# Editing a helical minibinder against MsrA

The binder covered a surface of peptide methionine sulfoxide reductase MsrA where tyrosines and a tryptophan cluster near a cysteine, with acidic residues and lysines around them. All structures and binding effects here were predicted by computation, and none was measured.

Target sequence: MKKILISFLSLLAMSCQSKVTNVEKIEPNTMNIEKGKEIAIFAGGCFWCTEAVFLELNGVESIKPGYTGGKIVNPTYEEVCSGTTGHAEGIKILFDPSKISYEELLEVFFATHDPTTINQQGADVGTQYRSEIFCANPKQKQIALAYIAQLNKENTYGKKVVTKVSDATTFYVAEDYHQNYYNQNKKKSYCNYVITPKVDKVRKEFKDKLKK

Starting binder, 94 residues: MRRFDELDERLYYMIRELGPYFDERIRRALASPLQSFERLENRLEHLHRHHHGNRDSERRRRRIERKLERVFEKLMMILEYAMEKKRRRRRRRR

Predicted structure:
Amino acid sequence: MKKILISFLSLLAMSCQSKVTNVEKIEPNTMNIEKGKEIAIFAGGCFWCTEAVFLELNGVESIKPGYTGGKIVNPTYEEVCSGTTGHAEGIKILFDPSKISYEELLEVFFATHDPTTINQQGADVGTQYRSEIFCANPKQKQIALAYIAQLNKENTYGKKVVTKVSDATTFYVAEDYHQNYYNQNKKKSYCNYVITPKVDKVRKEFKDKLKK
Amino acid sequence: MRRFDELDERLYYMIRELGPYFDERIRRALASPLQSFERLENRLEHLHRHHHGNRDSERRRRRIERKLERVFEKLMMILEYAMEKKRRRRRRRR
Repeated sequence: MKKILISFLSLLAMSCQSKVTNVEKIEPNTMNIEKGKEIAIFAGGCFWCTEAVFLELNGVESIKPGYTGGKIVNPTYEEVCSGTTGHAEGIKILFDPSKISYEELLEVFFATHDPTTINQQGADVGTQYRSEIFCANPKQKQIALAYIAQLNKENTYGKKVVTKVSDATTFYVAEDYHQNYYNQNKKKSYCNYVITPKVDKVRKEFKDKLKK
Repeated sequence: MRRFDELDERLYYMIRELGPYFDERIRRALASPLQSFERLENRLEHLHRHHHGNRDSERRRRRIERKLERVFEKLMMILEYAMEKKRRRRRRRR
């Protein structure tokens, strides 16, 4: 066993009060949306993985990893990791429907995670890793439900799709170090071993949808 | 802290070298502790950047470091199994 003898010094003190922390974690469910653009919200396991997948796609203009679907207001990463907040790790996507449709986003979503396991994704066990679609409007809900029905009818996974389809609620953007994580950390072991194969799959299977 | 970054770098190269000797059990066994290691590293880095060295921050840091060590040990045990398979296959080919 290695002895780790380290003294870390934090440079930044929390000034004046703890309630200030809600500035970073409160995003209204209804952000200002550029005309002609739409919001899509997906949970499909570790949001580093989900973010990396969708960043590859033409028409995806921004992605924010975060927490949603639970009861706790302004959750921290540590709280969500406990599995007791009800929140999923998810991504909020701003997309241009003239370049990529919601149906095409669903195709990528279902091709790049396992939608047949309740409250887990691969080896990641916990309610925060569940498969769930948070619909921004009734049209998205209709499309998502129809998509899932077709997947089950075709027996695409050999098992029933258990992805939840819910109305979107408040989305809490995750801490800054979670944003664009894969692209900044490709040489980290998890990113390389677990995430890169998913990105390779997207690049192989969805060549016509990739950013130029 | 650069020390845990060096441990992750060691994991990266070990996994790359040993990958041909992984069976499905090894592949599944690695994914969750790899995520845990990386998430704990990030939590430690966050504490370093945003907190002064008060008692509460120091206690949280030590707790995270202990978890990192345990996760690293688990990863090394899994990789040792793969190293044994590599040594057996090299002996047969030679």

The binder's first helix lay against the target stretch from K187 to Y193, while its second reached across target C46, W48, Y77 and Y190. Each trial was built on the running best and compared with it, beginning with the starting design.

## Trial 1: D8F/R61K/E69L

Binder D8, in helix 1, hydrogen-bonded to the side chain and backbone of target S189. R61 and E69, in helix 3, made no lasting contact. In the model, D8F/R61K/E69L rendered the binder less sticky toward the target, and it was dropped. The variant could not be placed reliably. Phenylalanine cannot replace aspartate's side-chain hydrogen bonds, a plausible cost, although that edit was not isolated.

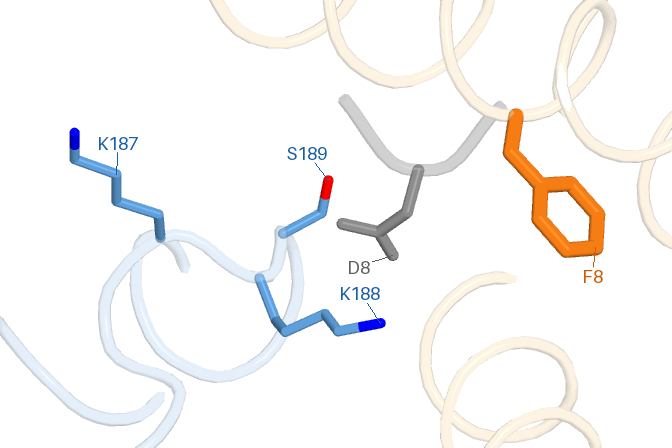
D8F laid onto the earlier pose near target K187, K188 and S189, with the old side chain gray, the new one orange and target residues blue. Each close-up shows one of several predicted models, with close polar atoms joined by dashes; some don't hold up in repeat predictions, and the text doesn't count them.

## Trial 2: R10D/Y12Q/E38I

Binder R10 had no regular partner, but Y12 rested against target K187 and N192. E38 touched target W48, K188 and Y190 and hydrogen-bonded to Y181. For this binder, R10D/Y12Q/E38I was predicted to hinder binding severely and was discarded. No dependable pose emerged. Losing the Y12 ring or putting a branched, nonpolar side chain at position 38 may have contributed.

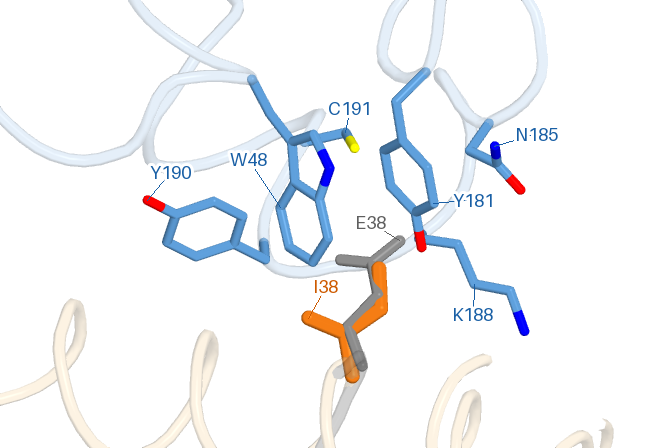
E38I among target W48, Y181, K188 and Y190.

## Trial 3: L7Y/S32Y/H48Y

Binder S32, in helix 2, touched target A123, while L7 and H48 had no consistent contacts. The L7Y/S32Y/H48Y variant was predicted to bind worse and was set aside. Y32 reached target D124 as well as A123, and the pose shifted. The added bulk may have disturbed the fit, though no single tyrosine could be blamed.

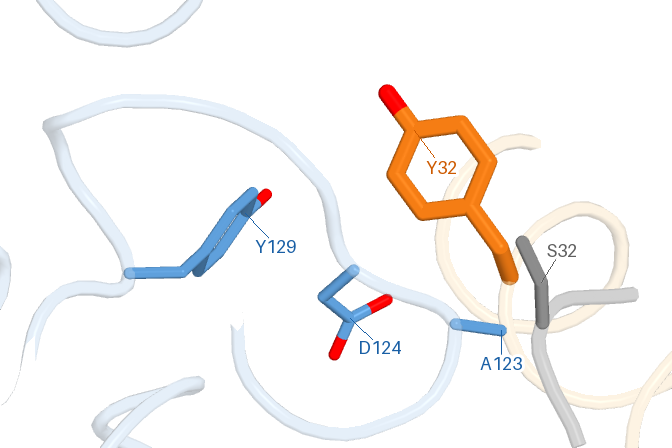
S32Y beside target A123, D124 and Y129.

## Trial 4: E69Y

Binder E69 sat in helix 3 without a stable target partner. In the computational screen, E69Y was predicted to leave binding about unchanged, so it was not kept. Y69 found no partner either. Elsewhere, binder D8 gained a salt bridge to target K188, and E38 traded packing against target Y181 for a hydrogen bond to the S189 backbone, with no evident net benefit.

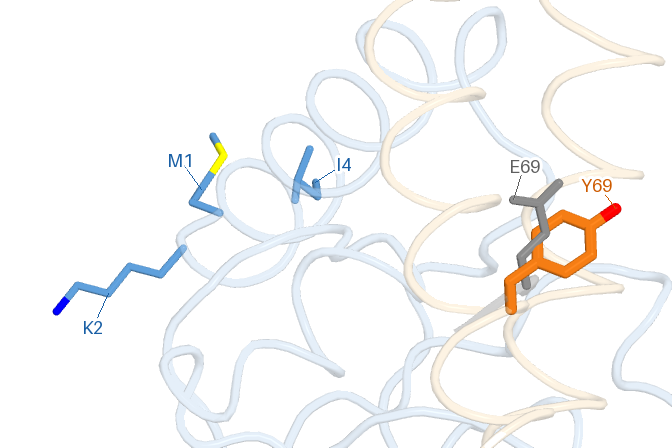
E69Y with target M1, K2 and I4.

## Trial 5: E58D

Binder E58, also in helix 3, did not engage the target consistently. As modelled, E58D made the binder neither more nor less sticky, and the running best stood. Aspartate kept the charge on a shorter side chain and stayed out of the interface, which probably explained the indifference.

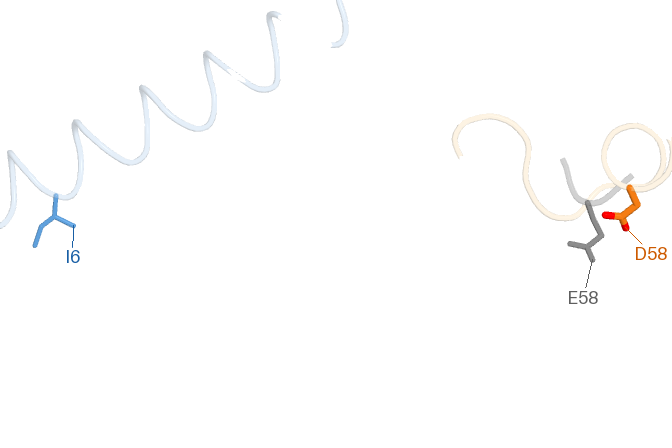
E58D with target I6.

## Trial 6: R43K

Binder R43, in helix 2, lay against target Y77 and formed a salt bridge with E78. R43K hindered predicted binding and was rejected. K43 kept the salt bridge but lost the tyrosine contact. Positive charge alone therefore seemed insufficient: arginine's flat guanidinium group can lie against an aromatic ring while pairing with an acid, which lysine does less readily.

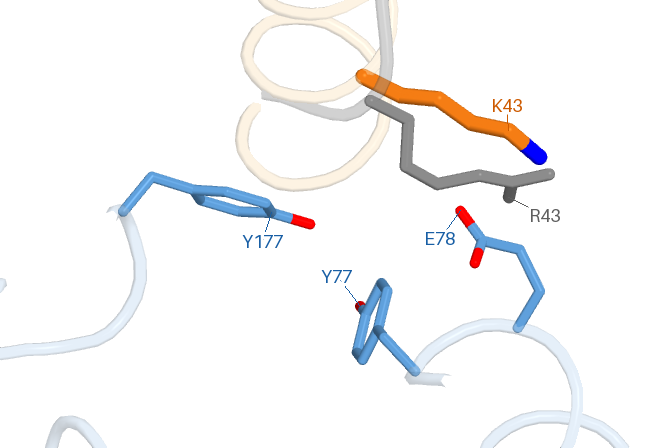
R43K near target Y77, E78 and Y177.

## Trial 7: R27L/R28M/N42R

In binder helix 2, R27 leaned on target Y193, R28 grazed A123, and N42 touched Y177 and hydrogen-bonded to Y181. The R27L/R28M/N42R variant was expected to bind about equally and was not adopted.

L27 and M28 held no lasting contacts. R42 added packing against target W48 and Y181 but brought positive charge near K188. In the shifted pose, target Y193 lost binder F22, L30 and L34 as partners and gained Y12 and R16. The gains and losses may have cancelled.

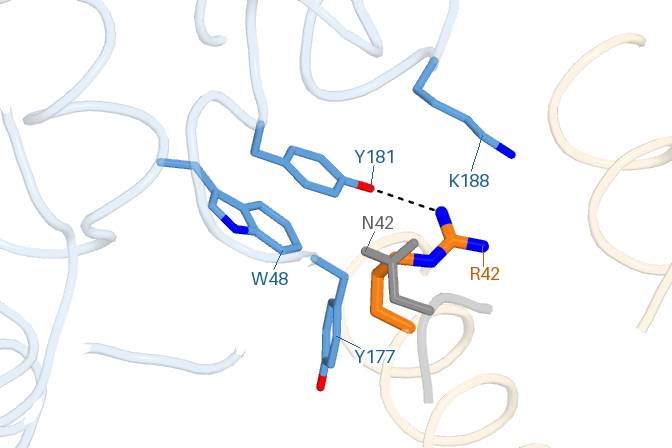
N42R among target W48, Y177, Y181 and K188.

## Trial 8: L7M/H52A/E69D

Binder L7 in helix 1, H52 in a loop and E69 in helix 3 all lacked persistent target contacts. L7M/H52A/E69D was predicted to weaken binding and was dropped. The replacements also stayed unengaged, although the pose moved and binder R39 came against target Y129. These contacts did not explain the loss.

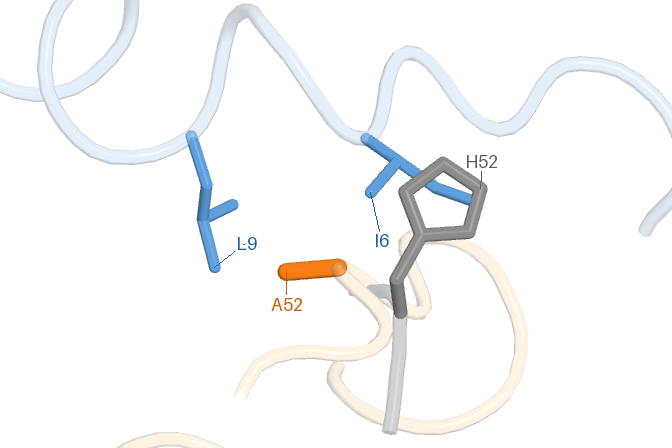
H52A with target I6 and L9, the old binder laid onto the new pose.

## Trial 9: L7V

Binder L7, with no regular target partner, was next edited alone. In the model, L7V left the binder about as sticky as before, and leucine was retained. V7 made no lasting contact. The pose shifted, and binder E38 again exchanged packing against target Y181 for a hydrogen bond to the S189 backbone. A smaller aliphatic side chain appeared tolerable at position 7.

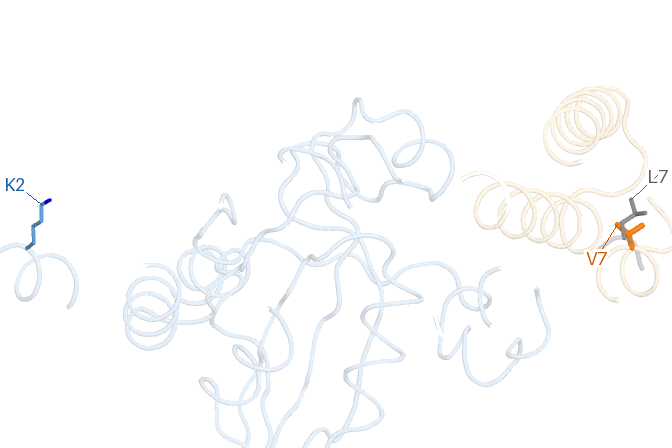
L7V with target K2.

## Trial 10: R3H/L30E/E41P

Binder R3 had no stable contact. In helix 2, L30 rested on target Y193 and E41 formed a salt bridge with K188. R3H/L30E/E41P was computed to hinder binding greatly and was discarded. No reliable placement was found. Proline may have disrupted the helix, and glutamate would be a poor substitute for leucine against an aromatic ring, but the effects were not separated.

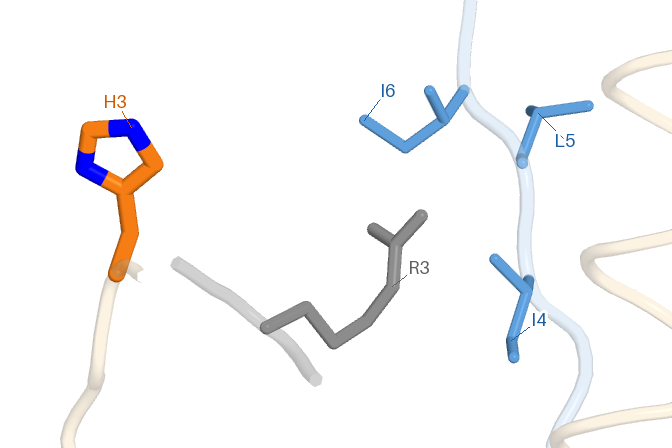
R3H laid onto the earlier pose, with target I4, L5 and I6.

## Trial 11: L34I/E41R/L47V

Binder L34 sat against target Y190 and Y193, E41 paired with K188, and L47 had no consistent partner. The L34I/E41R/L47V variant was predicted to bind about equally, so the starting design remained the running best.

In a shifted pose, I34 kept both tyrosines and added target S189, while V47 brushed E78. R41 put like charge beside target K188. Either the salt bridge at position 41 mattered little, or new contacts, including binder R39 with target Y129, compensated.

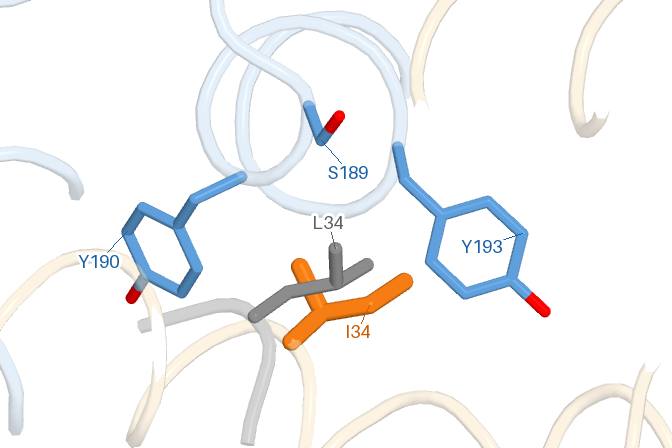
L34I beside target S189, Y190 and Y193.

## Trial 12: Q35H

Binder Q35, in helix 2, touched target C46 and hydrogen-bonded to D124, Y129 and Y190. In the computational screen, Q35H was predicted to strengthen binding greatly, and the variant became the running best.

H35 kept the hydrogen bond to target D124 and nestled among C46, W48, Y129 and Y190. The pose shifted, and binder R39 gained a hydrogen bond to target Y129 while losing its W48 packing, Y77 hydrogen bond and E89 salt bridge. Histidine probably suited this pocket because its flat ring could pack among aromatics while still offering the aspartate a polar partner.

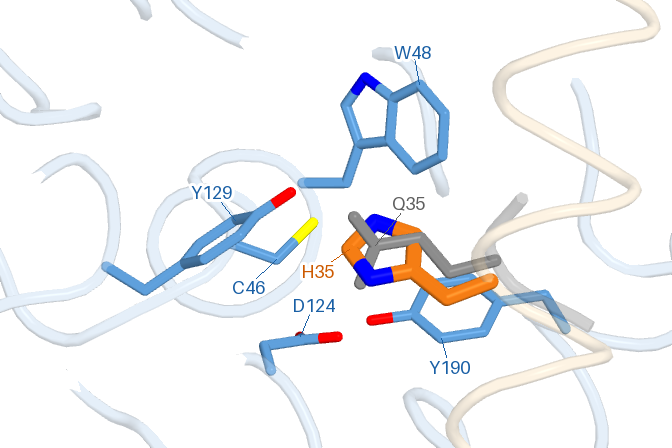
Q35H among target C46, W48, D124, Y129 and Y190.

## Trial 13: A31I

Binder A31, a helical turn from H35, only skimmed target A123, Y190, Y193 and V194. As modelled, A31I rendered the binder stickier, and it was carried forward with Q35H. I31 settled against target A123, Y193 and V194, suggesting that the larger hydrophobic side chain filled space that alanine had left open. Binder E38 also gained a hydrogen bond to the target Y190 backbone, while the backbones of D8 and Y12 lost theirs to target S189.

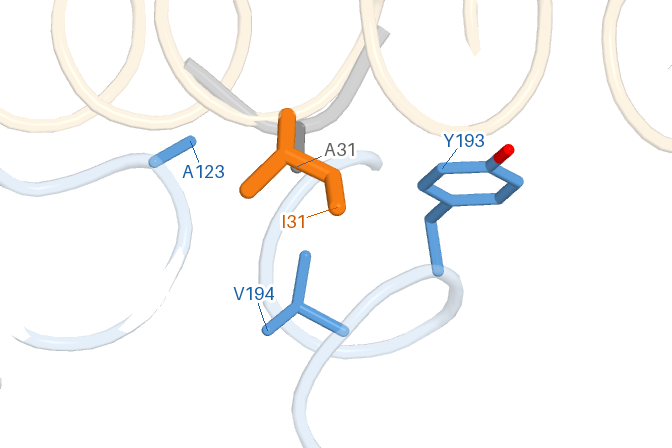
A31I beside target A123, Y193 and V194.

## Trial 14: E41D

Binder E41 still formed its salt bridge with target K188. For this binder, E41D was predicted to be binding-neutral, and glutamate stayed. D41 preserved the bridge, with some rearrangement around target S189 and Y190. The flexible lysine could presumably accommodate the shorter acid.

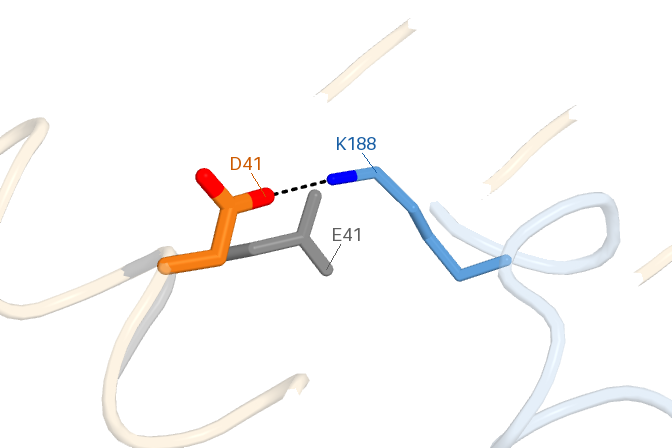
E41D beside target K188.

## Trial 15: E38G/N42A/E45K

Binder E38 contacted target W48, Y181, K188 and Y190, hydrogen-bonding to Y181 and the Y190 backbone. N42 touched target Y177 and also hydrogen-bonded to Y181, while E45 had no lasting partner. The E38G/N42A/E45K variant was predicted to bind better and became the running best.

G38 only grazed target W48 and Y181, A42 fitted against W48, Y177 and Y181, and K45 sat near the like-charged K188. Binder R39 regained its contact with target W48 and hydrogen bond to Y77, while H35 lost target W48 and I31 lost Y193. Smaller side chains may have let the helix sit more comfortably on the aromatic patch despite the lost hydrogen bonds, but no edit could be credited alone.

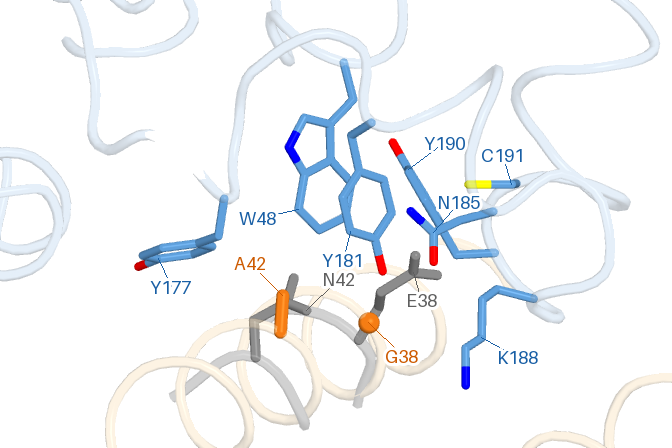
E38G/N42A among target W48, Y177, Y181, K188 and Y190.

## Trial 16: H35I

Binder H35 lay against target C46, Y129 and Y190 and hydrogen-bonded to D124. H35I was predicted to weaken binding sharply, so histidine was retained. I35 touched only target Y190. Binder I31 lost target V194, L34 lost Y190, and R39 switched its salt bridge from E89 to D124. Hydrophobicity alone apparently did not satisfy this pocket: glutamine had offered hydrogen bonding, histidine added a ring, and isoleucine supplied neither.

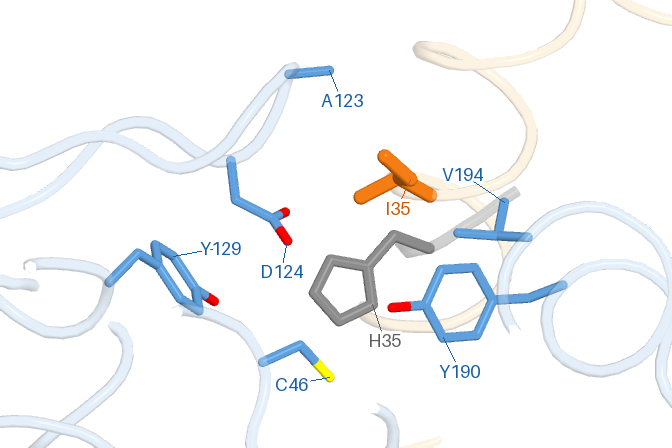
H35I among target C46, D124, Y129 and Y190.

## Trial 17: P33L

Binder P33, in helix 2, had no sustained target contact. In the model, P33L made the binder no more or less sticky, and it was not kept. L33 also stayed out of the interface. Binder R27 and I31 gained packing against target Y193, while R27 lost a backbone hydrogen bond to it and L34 lost target S189. These exchanges seemed to balance.

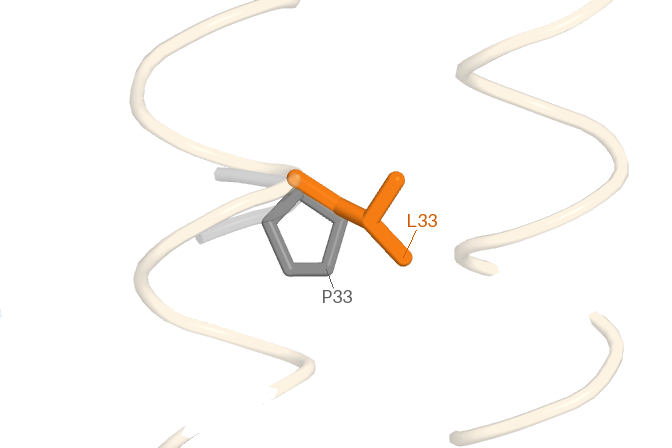
P33L, with no target residue close enough to be drawn.

## The final design: A31I/Q35H/E38G/N42A/E45K

The overall best came from trial 15 and was predicted to bind far better than the starting design, with a confidently modelled interface. All of its edits lay in helix 2.

Final sequence: MRRFDELDERLYYMIRELGPYFDERIRRALISPLHSFGRLEARLKHLHRHHHGNRDSERRRRRIERKLERVFEKLMMILEYAMEKKRRRRRRRR

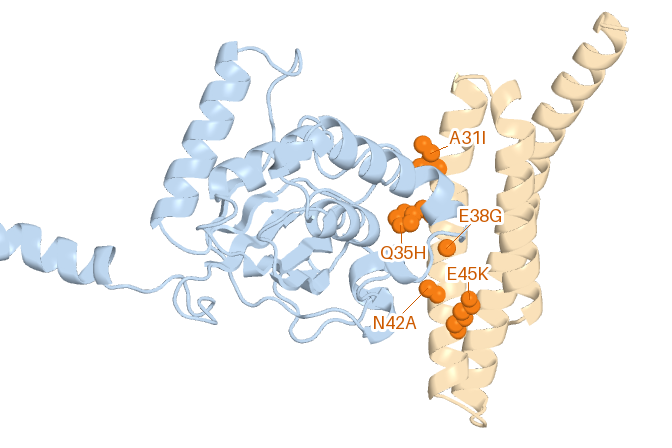
The whole final complex, with the target pale blue, the binder pale orange and side chains that differ from the start as orange spheres.

## What MsrA wanted from a binder

The predictions most clearly favored histidine at binder position 35, a polar ring that bonded to target D124 amid C46, Y129 and Y190. They also favored a larger hydrophobe, isoleucine, at position 31 against target A123 and V194, and arginine over lysine at 43 beside target E78. Small residues at 38 and 42, facing target W48 and Y181, were favored as a package with E45K.

The rest of the modelled interface was less directly tested. Binder I15, F22, L30 and L34 gave target Y193 nonpolar surroundings, Y12 lay along target K187 and N192, and R39 engaged target W48, Y77 and E89. Binder D8 hydrogen-bonded to target S189, while D5 and E41 paired with K188, although position 41 tolerated aspartate and, in combination, arginine.

The predictions argued against isoleucine at 35 and, less specifically, against combinations that stripped the S189 hydrogen bonds, replaced Y12 and E38 together, added bulky tyrosines, or put an acid at 30 and proline at 41. Single edits away from the interface brought no predicted gain.